Student: The target is glutathione S-transferase T3-like from sunflower, possibly just one domain: MTSAKWTKVQEEALAKAWVHCSTNKKKGNQQNRDSFWRKILDHFNATVGGSNRTVHQVRSKWNPILTKINFFNGLYQQADRTRGSECKDLDVMKVALKEFKERFPNGFQHVEAWEVVRKHDKWAQVPLLGEEGEGSA

The starting binder is a nanobody, numbered sequentially: QVQLVESGGGLVQPGGRLRLSCAASGFPDFILVMQWYRQSPGTERELVAAIKMLSFKTDYGDSVKGRFTISRDNAKTTVYLEMNSLKPEDTATYYCSAADHFEKYWGRGTQVTVSS

Computed backbone of the complex, before any changes:
């Protein structure tokens, strides 16, 4: 039996799992898509206390969320770069949410997961491809 | 269907400018990094510029620092290479690449010719 609905807590747990697995890949290991997503599922289950979710369900849920997070993050960073000196973080958030809603009328619905991705930037510390920490030298 | 489509190449005089674009579509996983490479006949493919897709952090090959700028569209998976102060040595086929956690994908390339 699988849950028909994903909660915000579960989405946050997916974000944590993805960030963890993205920054802890083992060099020289058999790195394939199935192994990576199994590790994400294992981490997710440890965080939420178990689930009936499959690897496919976790991947199918997370990938569209991450695409929307990427788009929103771009809007947020643009608003942040152009803010006035008295503009607060909440004002930056309001601009980004408004611009997101202009493209996606249902609005941005993944703030908790986005906070995880932006706050835990271990995946963002991956070197540029020419200086990769994970690749063969 | 995974696609990387470069555009904006052409013939330009030394000191000129060009703007390359690379549009990515059909990727099954999140793209972490997009890059520009170049290759002249008889040489190895050389990294020109790279951008991390979420952090917007960039890096450049030594020969193009200060002259080339990589950037990305905020909304689309599209990256740009603004090339200024072009030199005959910049003549090459320019390739876009995109990498997720598992694979690196390549575009077909666009020719840039800087002729004196």
């Amino acid at each position: 039996m699988t849950s028909a609905k994903w909660t915000k807590v579960q989405e946050e747990a997916l974000a944590k799992a993805w960030v963890h697995c993205s920054t802890n890949k083992k060099k020289g290991n058999q790195q394939n898509r199935d192994s990576f997503w199994r590790k994400i599922l294992d981490h997710f289950n440890a965080t939420v206390g178990g689930s009936n979710r499959t690897v496919h369900q976790v991947r199918s849920k997370w990938n569209p969320i991450l695409t929307k997070i990427n788009f929103f993050n771009g809007l947020y960073q643009q608003a942040d770069r152009t803010r006035g000196s008295e503009c607060k973080d909440l004002d930056v958030m309001k601009v980004a949410l408004k611009e997101f809603k202009e493209r996606f009328p249902n609005g941005f619905q993944h703030v908790e997961a986005w906070e995880v991705v932006r706050k835990h930037d271990k995946w963002a510390q991956v070197p540029l491809l020419g200086e990769e920490g994970e690749g063969s030298a | 269907q995974v696609q990387l489509v470069e555009s904006g190449g052409g013939l330009v005089q030394p000191g000129g400018r060009l703007r390359l674009s690379c549009a990515a579509s059909g990727f099954p996983d999140f793209i972490l990094v997009m890059q520009w490479y170049r290759q002249s006949p008889g040489t190895e493919r050389e990294l020109v510029a790279a951008i991390k897709m979420l952090s917007f952090k960039t890096d450049y090959g030594d020969s193009v620092k200060g002259r080339f700028t990589i950037s990305r569209d905020n909304a689309k998976t599209t990256v740009y290479l603004e090339m200024n102060s072009l030199k005959p040595e910049d003549t090459a086929t320019y390739y876009c690449s995109a990498a997720d956690h598992f694979e690196k994908y390549w575009g077909r390339g666009t020719q840039v010719t800087v002729s004196s």

Where do they meet?

Tutor: On a mostly helical surface of the target, with basic R33 and R59, aromatic W18, F36 and W123, polar N70 and N73, and a loop carrying L128. All structures and binding outcomes here are predicted, not measured.

Student: Binder D29 forms salt bridges with target R33 and R59, and binder F102 rests against N32, R33 and F36. True or false: D29W with F102E is predicted to favor binding.

Tutor: False; it strongly disfavors it. No reliable pose emerges. Losing both the acid at 29 and the ring at 102 may be too much, but their effects are inseparable here.

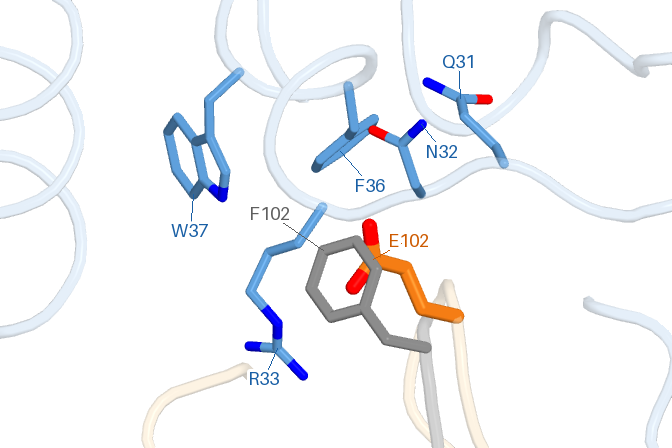
F102E near target N32, R33 and F36, with the old side chain gray, the new one orange and target residues blue. Dashes in these pictures mark polar contacts in a single prediction; the text follows the consensus of the predictions, so the two can differ.

Student: Binder P28 grazes R33, R59 and N63. Is the P28E variant predicted to bind less well than the running best, still the starting design?

Tutor: No, about as well. E28 adds a salt bridge to R59 and a backbone hydrogen bond to N63, perhaps too exposed to water to matter.

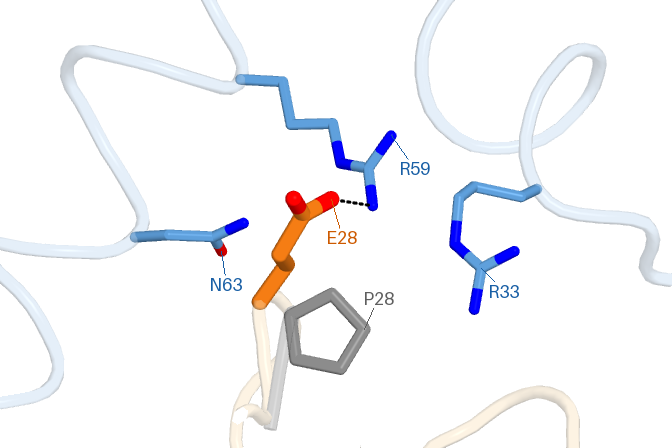
P28E near target R33, R59 and N63.

Student: Would D29Y, replacing the acid between those arginines, be expected to mature affinity?

Tutor: No, it erodes predicted affinity. Y29 lies against R33 and W37, but its salt bridges are gone. Although binder E103 now pairs with R33, position 29 seems to need the charge.

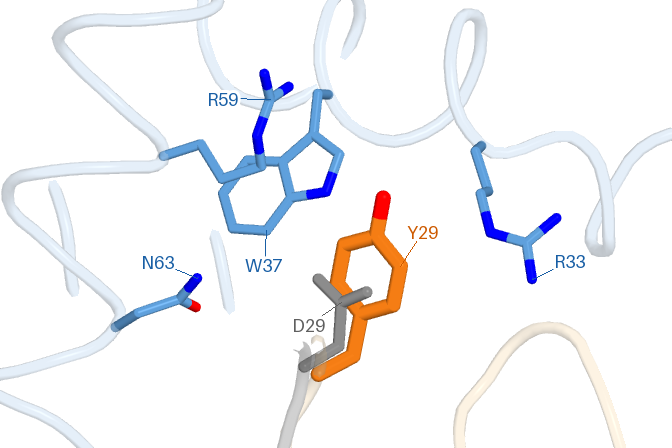
D29Y near target R33, W37 and R59.

Student: Binder L32 contacts W18 and W123, while S55 brushes Q77. True or false: L32N with S55D favors binding in the model.

Tutor: False; it disfavors it. N32 holds no lasting contact, and D55 still only brushes Q77. A polar amide probably suits the tryptophans poorly, though either mutation could be responsible.

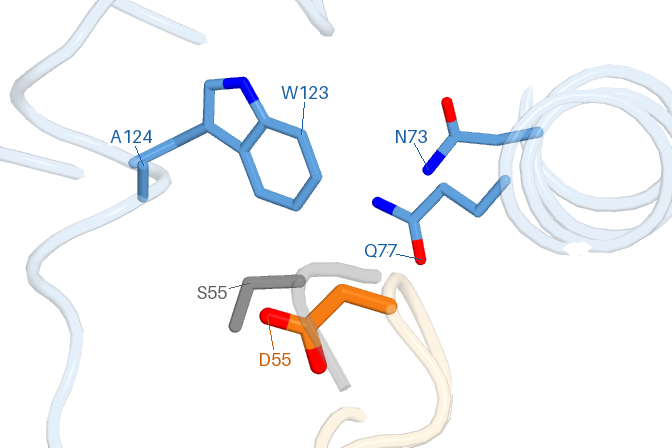
S55D near target N73 and Q77.

Student: Binder L54 sits against N70, V117 and W123, and E103 skims R33. Is the variant with L54F and E103P predicted to bind less well?

Tutor: No, it binds better and becomes the running best. F54 keeps leucine's contacts and also lies against I69, N73 and R118, while P103 has no steady partner. The larger ring may fill the site better, though both mutations arrive together.

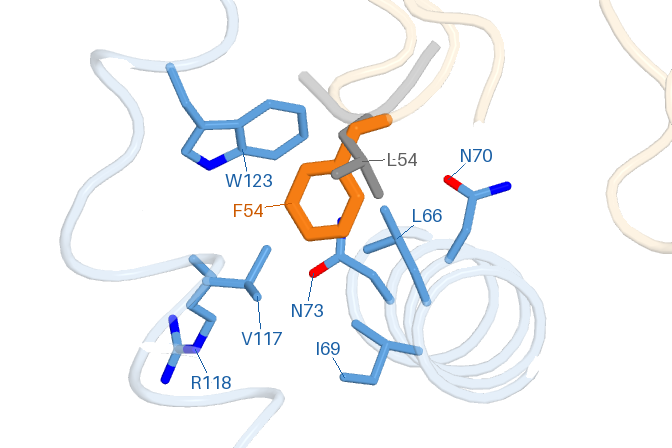
L54F among target I69, N70, V117, R118 and W123.

Student: Would F54A, removing that ring from beside V117 and W123, be expected to mature affinity?

Tutor: No, predicted affinity falls sharply, and the binder's placement becomes uncertain. A methyl group presumably leaves the site largely empty.

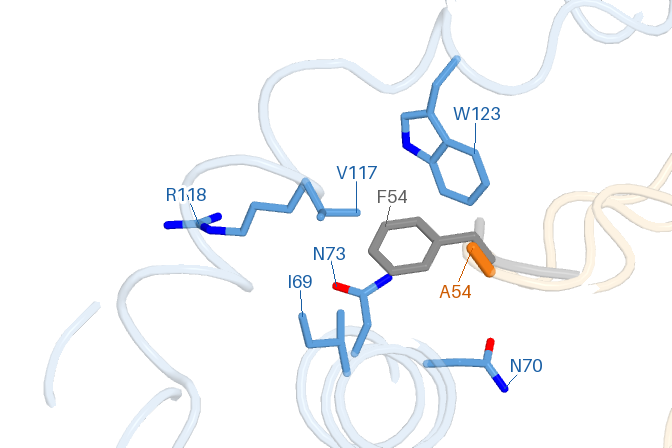
F54A among target N70, V117 and W123.

Student: Binder T58 hardly reaches L128. True or false: T58N is predicted to favor binding.

Tutor: False; binding is essentially unaffected. N58 is just as peripheral.

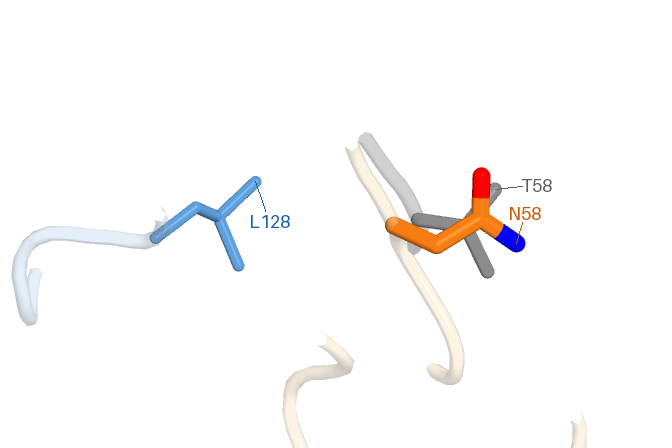
T58N near target L128.

Student: In the running best, P28 leans on R33 and its backbone hydrogen-bonds to N63. Is P28E predicted to bind less well here?

Tutor: No, about as well. E28 keeps that bond and trades R33 for a salt bridge with R59, apparently an even exchange.

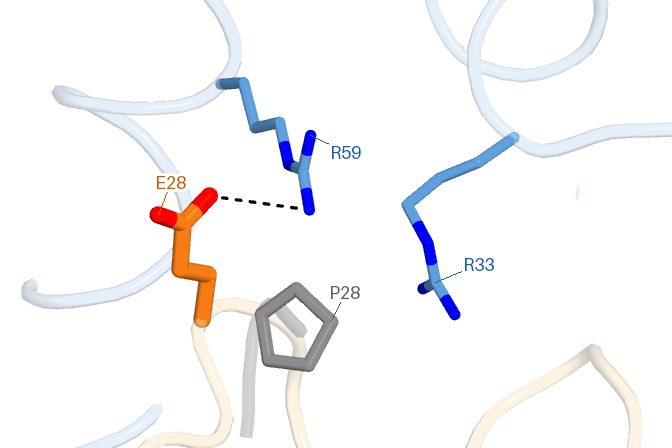
P28E near target R33 and R59.

Student: Binder H101 contacts S22, K25 and F36, hydrogen-bonding to S22 and, through its backbone, K25. Would H101D be expected to mature affinity?

Tutor: No, it severely erodes predicted affinity. D101 keeps both hydrogen bonds and most of the packing, so contacts hardly explain the drop. Partly burying a charge beside F36 may be costly.

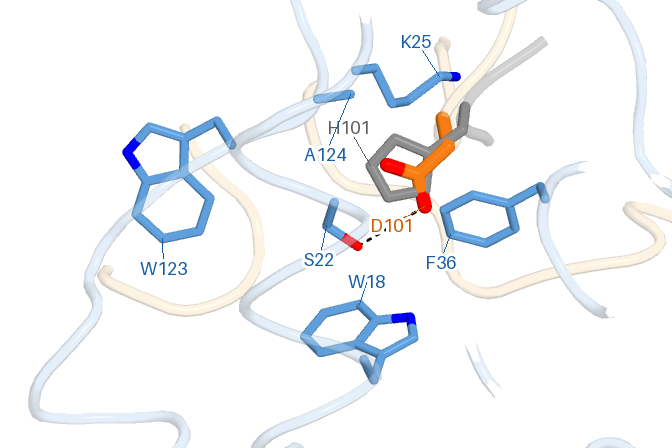
H101D near target S22, K25 and F36.

Student: Binder D59 lies along L128 and L129. True or false: D59Y favors binding in the model.

Tutor: False; binding is about the same. Y59 finds no stable contact, and binder K52 slips off L128, suggesting these loop contacts contribute little.

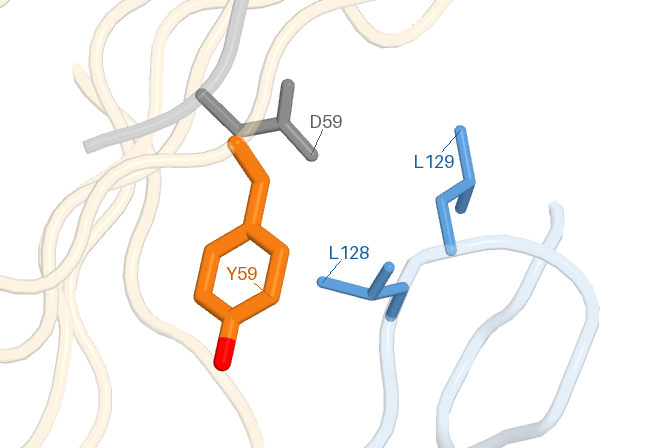
D59Y near target L128 and L129.

Student: Binder S55 still only brushes Q77. Is the S55G variant predicted to bind less well?

Tutor: No, it binds better and is carried forward. G55 itself makes only faint contacts, but the backbone of binder M53 gains a hydrogen bond to N70 as that of F54 loses one to N73. Glycine's flexibility may let CDR2 settle more comfortably.

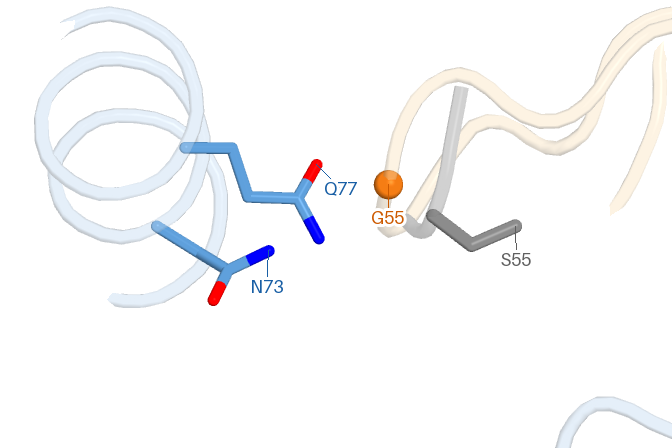
S55G near target N73 and Q77.

Student: Binder L32 now contacts W123 and V126, and G55 grazes N70, N73 and Q77. Would L32N with G55A be expected to mature affinity?

Tutor: No, predicted affinity drops steeply. N32 merely skims W18, A55 makes little contact, and the bond from M53 to N70 disappears. Lost hydrophobic packing and a stiffer loop could both contribute.

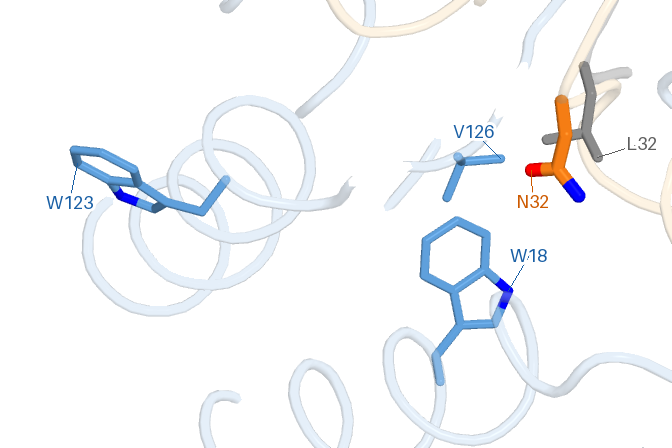
L32N near target W18, W123 and V126.

Student: Binder F30 rests against L66 and N70, and F102 against Q31, N32, R33 and F36. True or false: F30E with F102H is predicted to favor binding.

Tutor: False; it strongly disfavors it. E30 still touches L66 and hydrogen-bonds to T67, while H102 engages only R33. Binder L32 and F54 also leave W123. New polar bonds seem a poor replacement for the phenyl rings, though the blame cannot be divided.

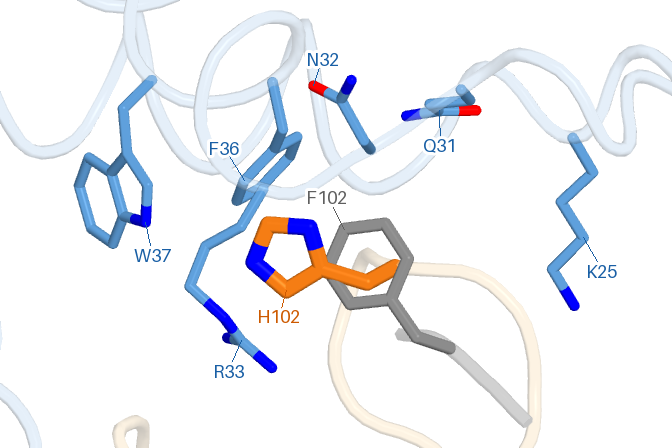
F102H near target Q31, N32, R33 and F36.

Student: Is a variant with F102E alone, replacing that same ring, predicted to bind less well?

Tutor: Yes, less well. E102 forms a salt bridge with R33 but abandons Q31, N32 and F36, and neighboring H101 loses S22. The ring's broad packing appears worth more than the charge pair.

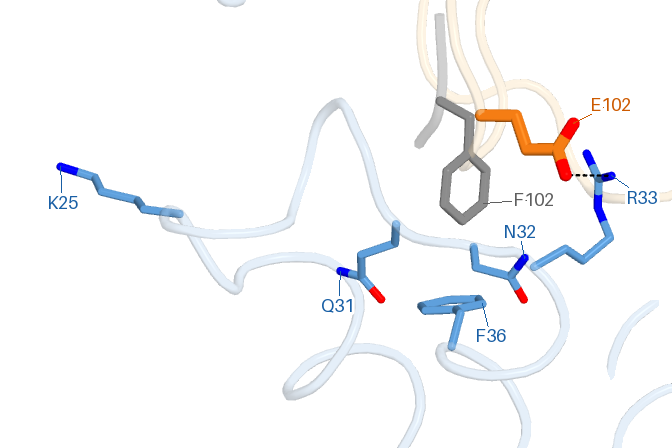
F102E near target N32, R33 and F36.

Student: Binder F54 contacts N70, N73, V117, R118 and W123, and F102 remains against R33 and F36. Would F54Y with F102N be expected to mature affinity?

Tutor: No, predicted affinity falls sharply, with no dependable pose. Losing the ring at 102 probably hurts again; the tyrosine hydroxyl's own effect is unknown.

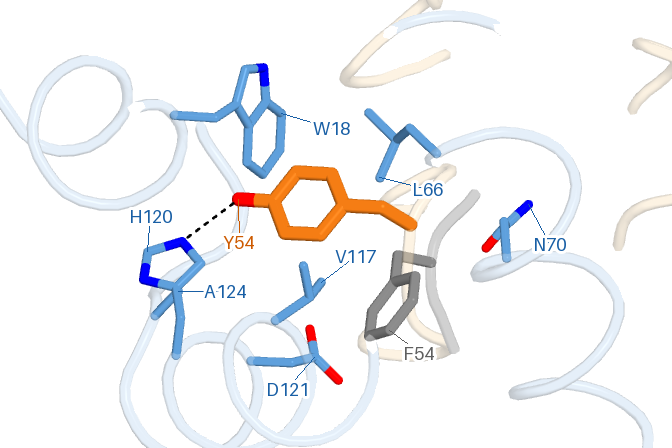
F54Y near target N70, V117 and D121.

Student: Binder P103 has no steady partner. True or false: P103E, restoring the original residue, is predicted to favor binding.

Tutor: True, and it becomes the running best. E103 forms a salt bridge with R33, and binder Y105 gains a hydrogen bond to it. This acid reaches the arginine without sacrificing F102. It also suggests that L54F drove the earlier paired gain.

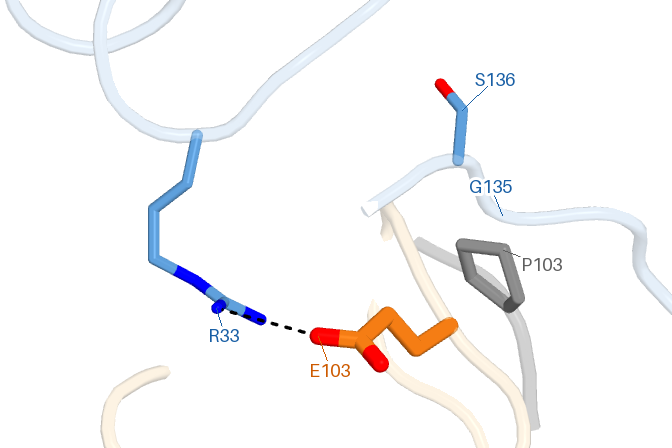
P103E near target R33.

Student: Is Y105H, changing the tyrosine now bonded to R33, predicted to bind less well?

Tutor: No, about as well. H105 has no persistent contact, so that bond seems dispensable.

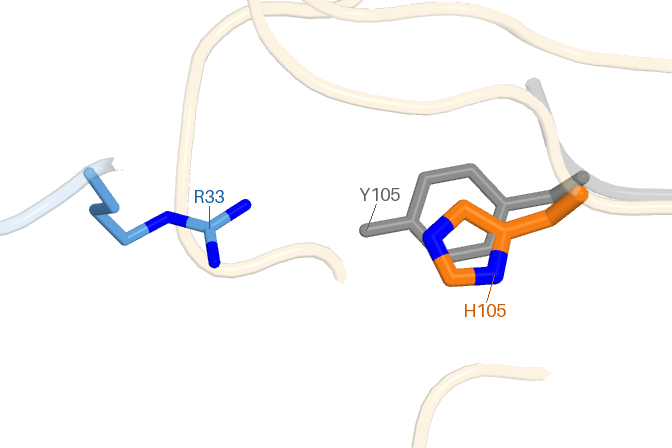
Y105H near target R33.

Student: Which design is best overall?

Tutor: The one carrying L54F and S55G, with E103 restored. It has a confidently modelled interface and is predicted to bind far better than the start: QVQLVESGGGLVQPGGRLRLSCAASGFPDFILVMQWYRQSPGTERELVAAIKMFGFKTDYGDSVKGRFTISRDNAKTTVYLEMNSLKPEDTATYYCSAADHFEKYWGRGTQVTVSS

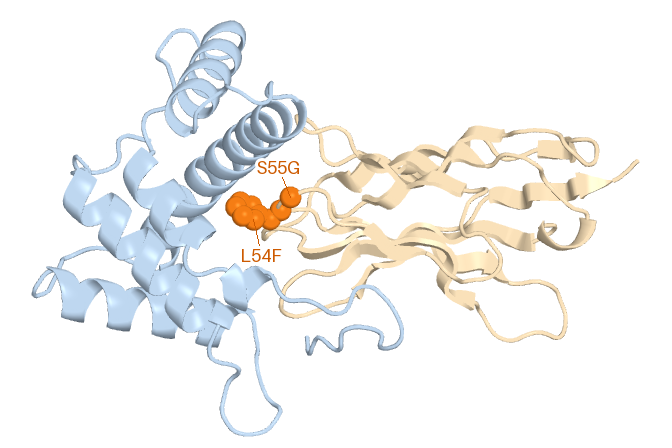
The final complex, with the target pale blue, the binder pale orange and side chains differing from the start as orange spheres.

Student: What does this target want from a binder?

Tutor: The predictions favor phenylalanine at binder position 54, against target V117 and W123, with flexible glycine at 55. They favor acids at 29, between R33 and R59, and at 103, facing R33. They also favor phenylalanine at 102 and histidine at 101, both beside F36. Hydrophobic F30 and L32 look worth keeping, though they change only in paired mutations. Positions 28, 58, 59 and 105 tolerate the substitutions tried.

The predictions argue against shrinking 54, replacing the acid at 29 with a ring, or putting acids at 101 or 102, even where that adds a salt bridge.